Editing a minibinder against bacterial 3-hydroxyacyl-ACP dehydratase

The target is a bacterial 3-hydroxyacyl-ACP dehydratase.

Target sequence: MSILIEEVSLAAVTNVTIDEKGRHSRTFRFPAGFVGFGGHFPDQAILPGVVQLVAAQNVAQNGPAADKVLKRVENAKFLLRIGPKEDVCVSCRFSQKGNETVAETRVECNRGVAALFNLVYSTGSEES

Starting binder: QEVSFTFSLETLEELFELFLKYGKKGHDPEEVFDLAYEEAKKEYGEEAAELFKFLFFHFFFFFP

Computed backbone of the complex, before any changes:
Amino acid sequence: MSILIEEVSLAAVTNVTIDEKGRHSRTFRFPAGFVGFGGHFPDQAILPGVVQLVAAQNVAQNGPAADKVLKRVENAKFLLRIGPKEDVCVSCRFSQKGNETVAETRVECNRGVAALFNLVYSTGSEES
Amino acid sequence: QEVSFTFSLETLEELFELFLKYGKKGHDPEEVFDLAYEEAKKEYGEEAAELFKFLFFHFFFFFP
């Protein structure tokens, strides 16, 4: 049972939106009781990097990475801590590199850019 | 930067479950990291353990 994927989806507070340049974005807000905060670190509730990756996957799978397989993360930097109840805007700009689709991802909070990373997906191969 | 990890979505879910397992036991943050990291290494190998460290690093080690 995939608790992480489901809980991240439930934290979304907007639909995925697409701007005129094809950038996909979605805003999340993780409540204090979100499973990713662990419950036992009340004075240290920090959104884990894995949750931010899954949020970006959520955005990407509703766009050009639909039906593609996530293969790796590249060039990741975690710059700011994100706490409970913050609005977290996750956006992806897509490009093609050979047979791979790259989701260049920016995670933002009201204090600025909290993370940068690229999700890389395989392309050109579909099963079923 | 140079940080790159190959993984499946299933691996992310498994590592997250390790984080939850030890987080629920009332351990302090350093102990949660040590226990989960060692189990990730034992069960899924060194590459998975390094991925765990990367994905949860700012939770455990980015405190000023």

Every structure and binding outcome described here is a computational prediction, not a measurement.

(1) If G23→S + F54→R + F63→E were made, predicted binding would be about the same. Binder position 23 loses a faint contact with target H40, R54 only grazes the target where F54 rested on its A76 and F78, and E63 gives up target R81. The binder also sits differently, so the tie says little about any one position. The starting design remains the parent, the best design so far.

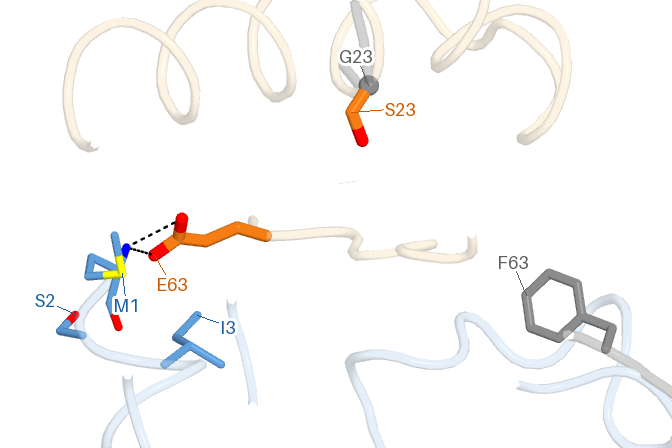
F63→E and G23→S with target M1, S2 and I3, the old binder laid onto the new pose; old side chains are gray, new ones orange and target residues blue. Throughout, dashed lines are the polar contacts of just the one model drawn; the description keeps to bonds found in a majority of the models.

(2) Modelling places F7→I + L9→M + F54→L level with the parent. Binder I7 keeps its backbone hydrogen bond to target K71 but loses the ring's packing on L70, R72 and V73, while L54 has no stable contact. M9 reaches target I5, Q57 and L70, and binder E2 gains a salt bridge to target K77. Gains may offset losses, and the parent stands.

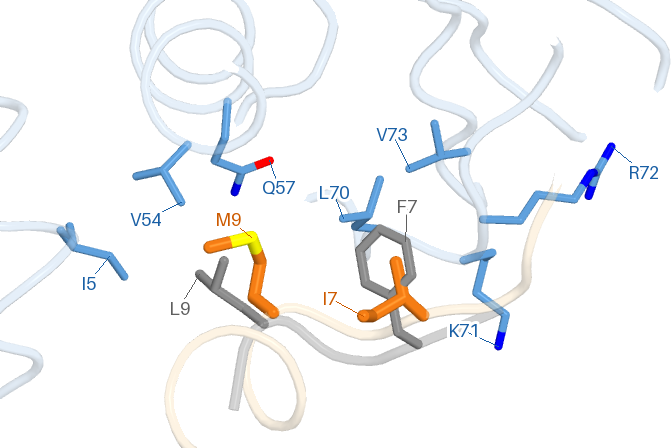
F7→I and L9→M with target I5, Q57, L70 and V73.

(3) It would seem that E2→R + E13→K + L20→V leaves predicted affinity about where it was. Binder R2 settles against target N75, K13 touches target S2 without the former hydrogen bond, and the shorter V20 falls away from target V35. Even a charge reversal at 13 is tolerated in this combination, but nothing is kept.

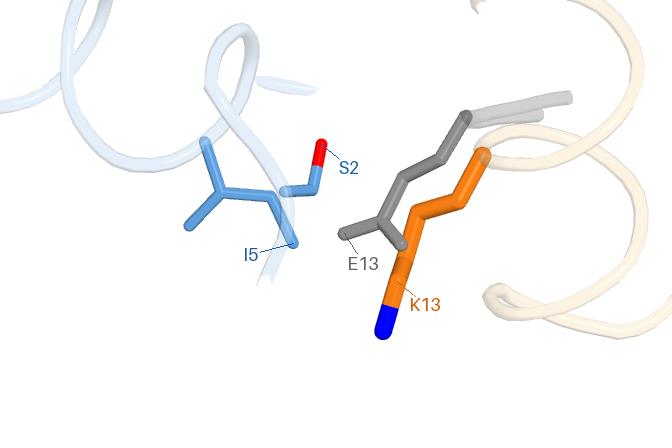
E13→K with target S2 and I5.

(4) If E13→D + H58→N + P64→D were made, predicted binding would improve. Binder D13 retains the hydrogen bond to target S2 with a shorter side chain. H58 bonded to the backbone of target L47, whereas N58 bonds to that of G49 and lies against F78. D64 merely brushes target K77 to L79. No edit can be credited alone, and all three enter the new parent.

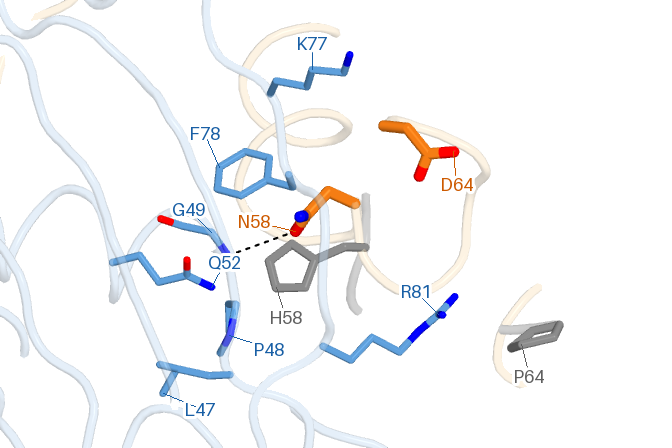
H58→N and P64→D with target L47, G49, K77 and F78.

(5) Modelling ranks E2→V + F59→L + F60→Y above the parent. Binder V2 extends its contact from target N75 to A76 and K77. L59 adds target F78 to its packing on I46 and P48. Y60 keeps a ring against target F41 and adds hydrogen bonds to the I46 backbone and, through its own backbone, to R81. These gains plausibly outweigh the contacts that binder N58 loses, and all three edits are carried forward.

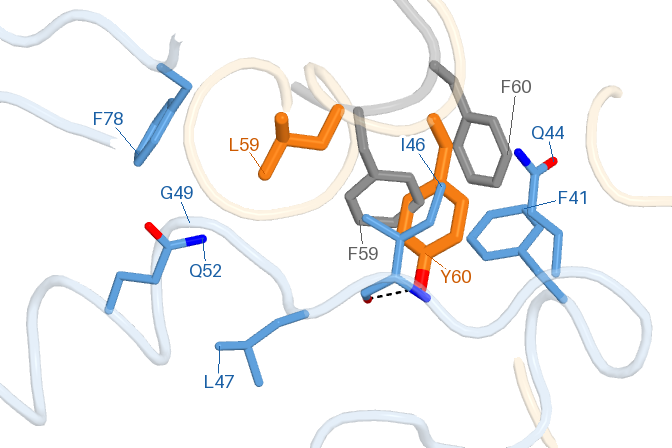
F59→L and F60→Y with target F41, I46 and F78.

(6) It would seem that D13→A + F16→L + F56→M leaves predicted affinity far lower. Binder A13 cannot hydrogen-bond to target S2, L16 leaves target V35 and G36, and M56 trades target V50 for H40 and P48. The smaller or more flexible replacements may fill the aromatic sites poorly, though the edits are not separated. The parent is retained.

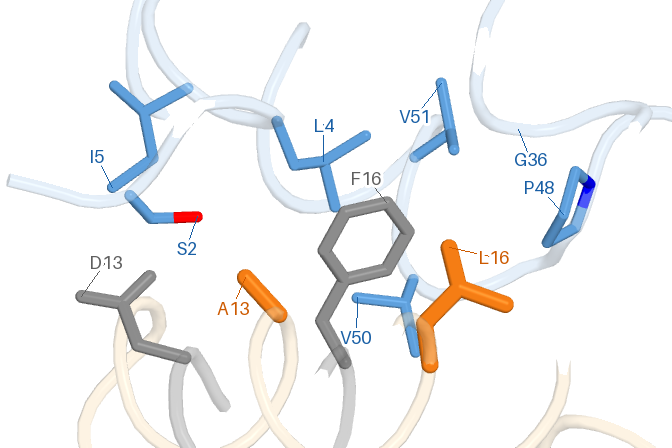
F16→L and D13→A with target S2, L4, G36 and P48.

(7) If L59→M were made, predicted binding would be compromised. Methionine still touches target P48 and F78 but loses I46, and neighbouring binder Y60 loses its backbone bond to target R81. Branched leucine appears to fit this nonpolar site better than a flexible, unbranched chain, and it stays.

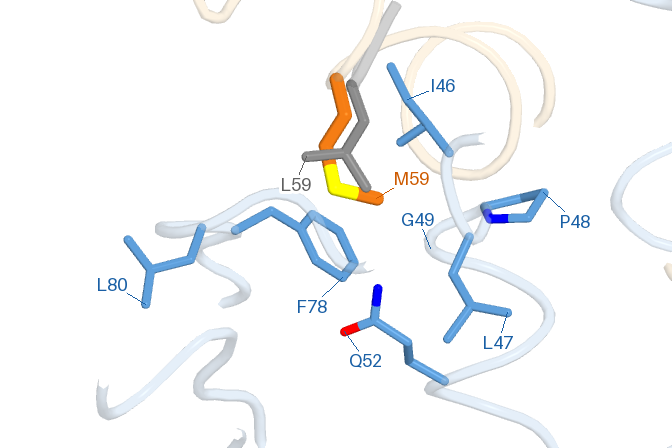
L59→M with target I46, P48 and F78.

(8) Modelling places F7→L + D13→I + F61→Y far below the parent. Binder L7 loses the ring's packing on target L53, L70, R72 and V73, along with the backbone bond to K71. I13 replaces the hydrogen bond to target S2 with packing alone, and Y61 leaves target F41. Isoleucine at 7 was tolerated in candidate 2, so losing the ring may not be the whole explanation. The edits are dropped.

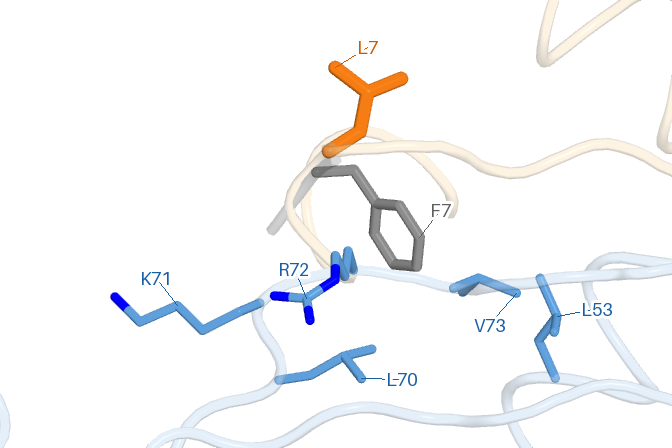
F7→L with target L53, L70, K71, R72 and V73.

(9) It would seem that E17→D + F19→Y + L55→N leaves predicted affinity far lower, and the candidate is discarded. No reliable binding arrangement emerges, so its contacts cannot be read. In the parent, binder E17 only grazes target I3, F19 rests on target H40 and P48, and L55 nestles against target V50, L53 and F78. Putting polar asparagine into that greasy site is a plausible but unproven cause.

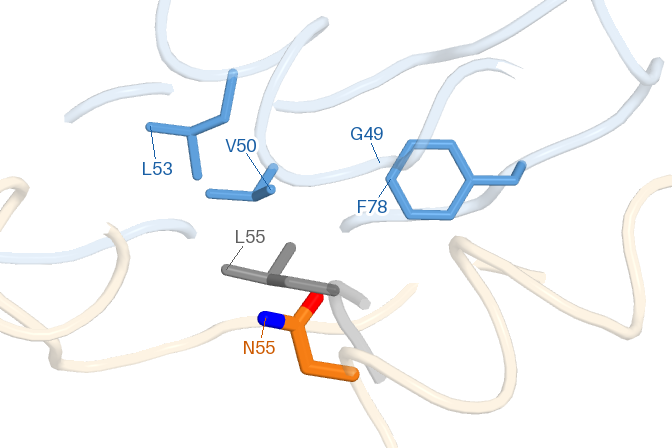
L55→N with target G49, V50, L53 and F78, the variant laid onto the earlier design's pose.

(10) If F54→Y + F56→Y + L59→F were made, predicted binding would be greatly compromised. Binder Y54 gains a hydrogen bond to the backbone of target A76, and Y56 adds target H40 and P48. F59, however, loses its backbone bond to target R81, and binder V3 and S4 lose bonds to target A76 and N75. The extra bulk may disturb the pairing of the binder and target strands. The parent stands.

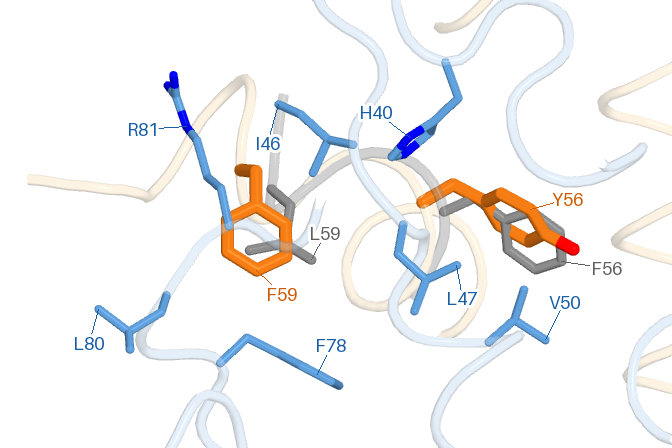
L59→F and F56→Y with target H40, I46, V50, F78 and R81.

(11) Modelling puts V32→A far below the parent. Binder V32 only skims target H40, and A32 has no lasting contact, so direct contacts do not explain the loss. Hydrogen bonds from binder S4 and L55 to the target also disappear, hinting that valine supports the binder's own fold. V32 stays.

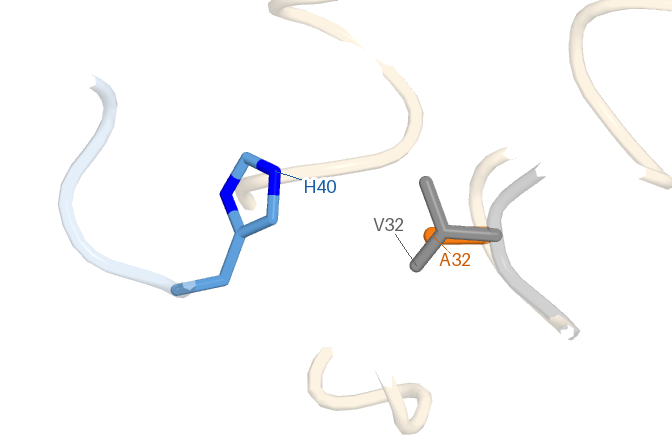
V32→A with target H40.

(12) It would seem that G23→R leaves predicted affinity higher. Binder G23 offered a backbone hydrogen bond to target H40, whereas arginine lies along target G38 and G39 and bonds to the G38 backbone. Glycines leave their backbone exposed, which probably suits a long hydrogen-bond donor. The short serine of candidate 1 made no stable contact, although in another pose. R23 joins the parent.

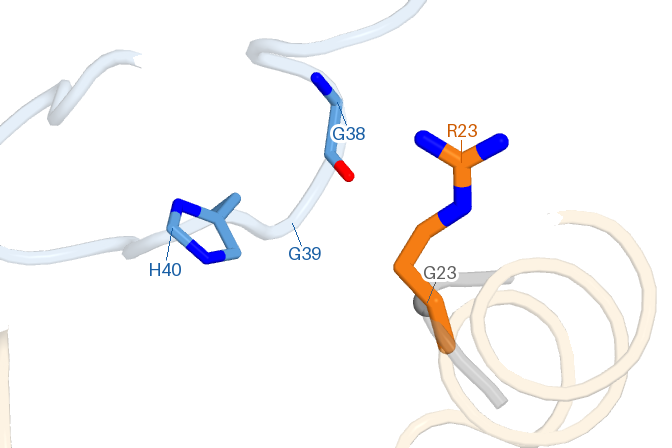
G23→R with target G38, G39 and H40.

(13) If S4→N + P29→K + L59→V were made, predicted binding would be much weaker. Binder N4 reproduces serine's contacts with target E74 and N75. K29 exchanges packing on target P42 for a hydrogen bond to Q44, and V59 no longer packs against target R81, though its backbone bond survives. Shorter reach at 59 or the loss of rigid proline could be responsible. None is adopted.

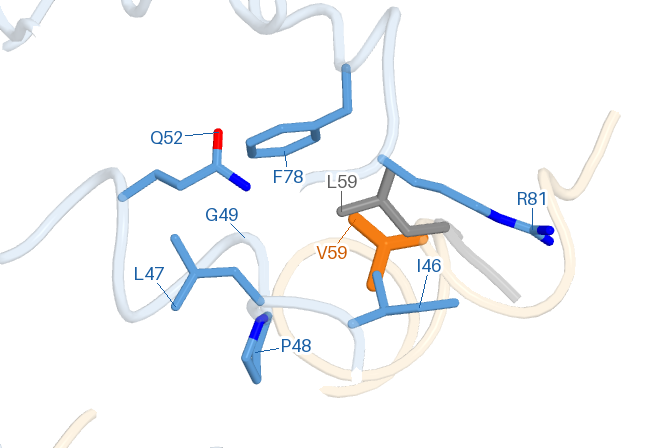
L59→V with target I46, F78 and R81.

(14) Modelling ranks F63→A below the parent. The binder's ring covers target L79, L80 and R81, which alanine cannot reach. Lost packing is the likely cause, so F63 is retained. The tie in candidate 1, which also removed this ring, involved a different parent and pose.

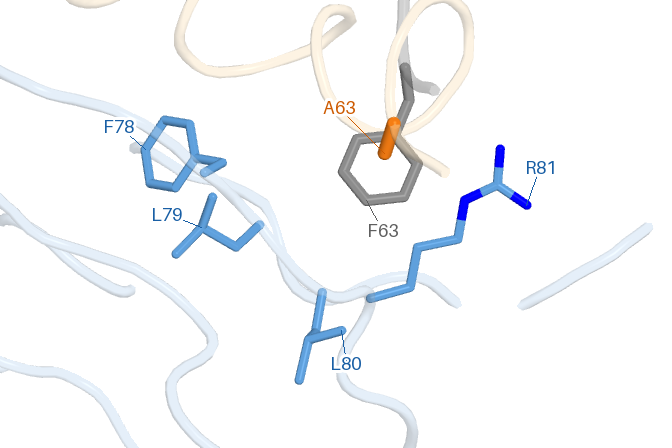
F63→A with target L79, L80 and R81.

(15) It would seem that Y60→F leaves predicted affinity far lower. The binder's ring still meets target F41, but the hydrogen bond that tyrosine now makes to target D43 is gone, as is the backbone bond to R81. Binder R23 also loses its bond to target G38. Because only a hydroxyl is removed, that group appears to anchor this part of the interface. Y60 stays.

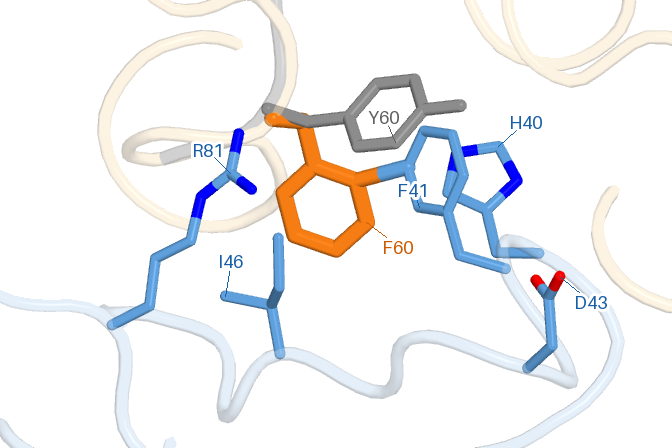
Y60→F with target F41, D43, I46 and R81.

(16) If F5→I were made, predicted binding would be compromised. Binder I5 preserves the backbone bond to target V73 but no longer packs on it, and binder V2 and V3 lose contacts along target N75 to K77. The ring probably helps seat the whole strand, and it is kept.

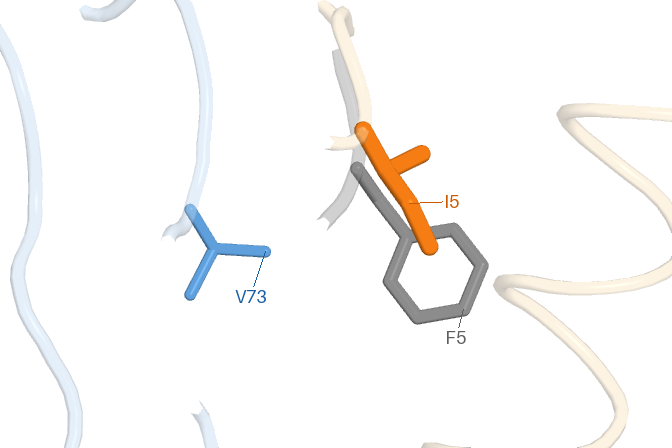
F5→I with target V73.

(17) Modelling places V3→L + L59→V + F62→G far below the parent. Binder V3 bonded backbone to backbone with target N75 and A76, whereas L3 only brushes that strand. V59 again loses packing on target R81, and position 62 has no stable contact before or after. Valine favors strands more than leucine does, so weaker pairing is one possible cause. The parent is unchanged.

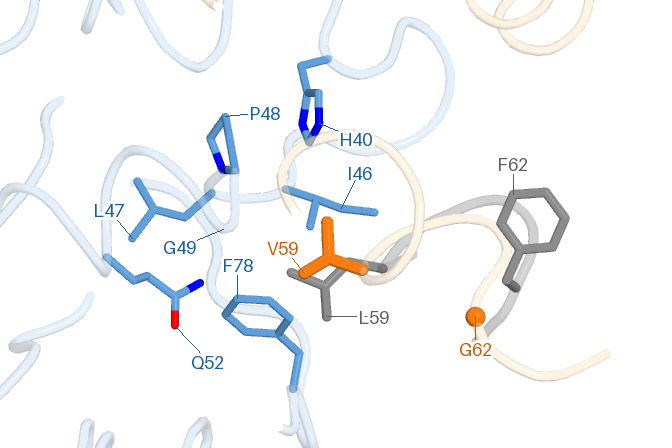
L59→V and F62→G with target I46, P48 and F78.

(18) It would seem that S4→N + F63→A + D64→Q leaves predicted affinity lower. Binder N4 again keeps serine's contacts, A63 surrenders the packing on target L79 to R81, and Q64 just grazes R81 where D64 had no stable contact. Binder Y60 also loses target D43. F63→A alone is unfavorable and may account for the result. The edits are dropped.

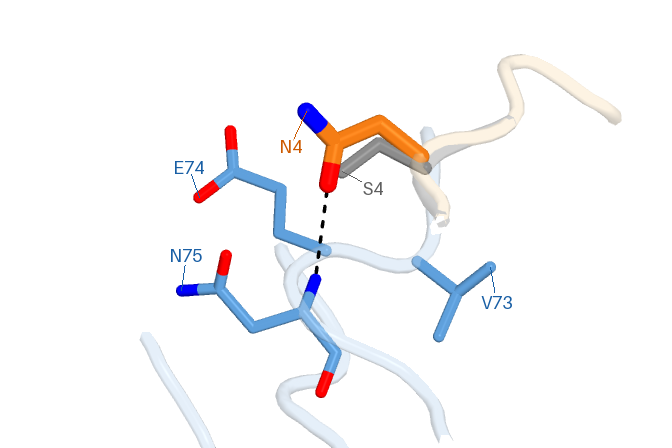
S4→N with target V73, E74 and N75.

(19) If L12→I + F19→L + F54→Y were made, predicted binding would be greatly compromised. Binder I12 keeps target V50 but loses L53, L19 lets go of target G39 and H40, and Y54 scarcely reaches target A76 and leaves F78. Packing thins at every edited site, so none can be singled out, and the parent stands.

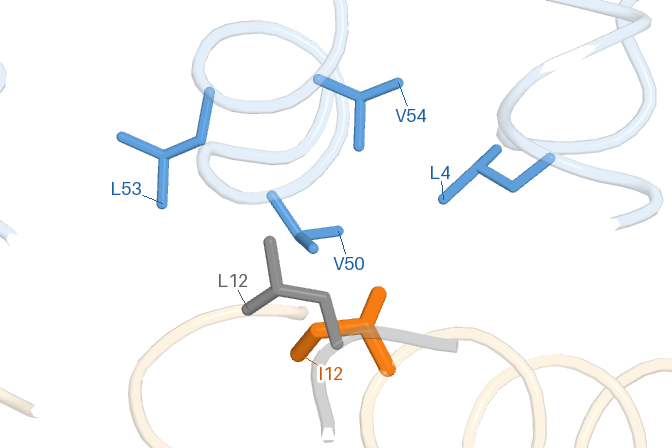
L12→I with target L4, V50, L53 and V54.

The best design is candidate 12, which carries E2→V + E13→D + G23→R + H58→N + F59→L + F60→Y + P64→D. It is predicted to bind far better than the starting design, with a confidently modelled interface.

Final binder: QVVSFTFSLETLDELFELFLKYRKKGHDPEEVFDLAYEEAKKEYGEEAAELFKFLFFNLYFFFD

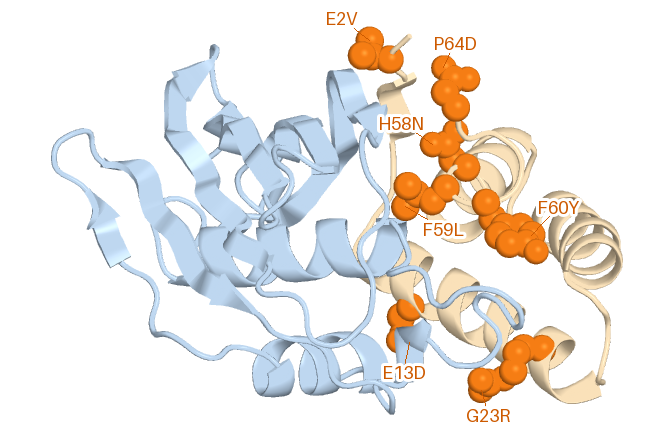
The whole final complex, with the target pale blue, the binder pale orange and side chains that differ from the start as orange spheres.

The predictions favor a binder that pairs its backbone with the target strand from K71 to A76, using V3, F5 and F7, with an aromatic ring at 5 to cover target V73. They also favor nonpolar side chains over the target's hydrophobic surface: binder L12 and L55 on V50 and L53, F16 on L4, V35 and G36, and F54 on A76 and F78. These latter assignments rest on modelled contacts and combined edits, and 7 and 54 each tolerated replacement early on.

Single edits give firmer guidance at the target's loops. The predictions favor arginine at binder position 23 to reach the backbone of target G38, leucine at 59 against I46 and F78, tyrosine at 60 to pack on F41 and bond to D43, and phenylalanine at 63 over L79 to R81. They disfavor removing the hydroxyl at 60, the rings at 5 and 63, or the bulk of V32, and putting methionine at 59. With less certainty, they also disfavor valine or phenylalanine at 59, tyrosine at 54, a nonpolar residue at 13 and a polar one at 55.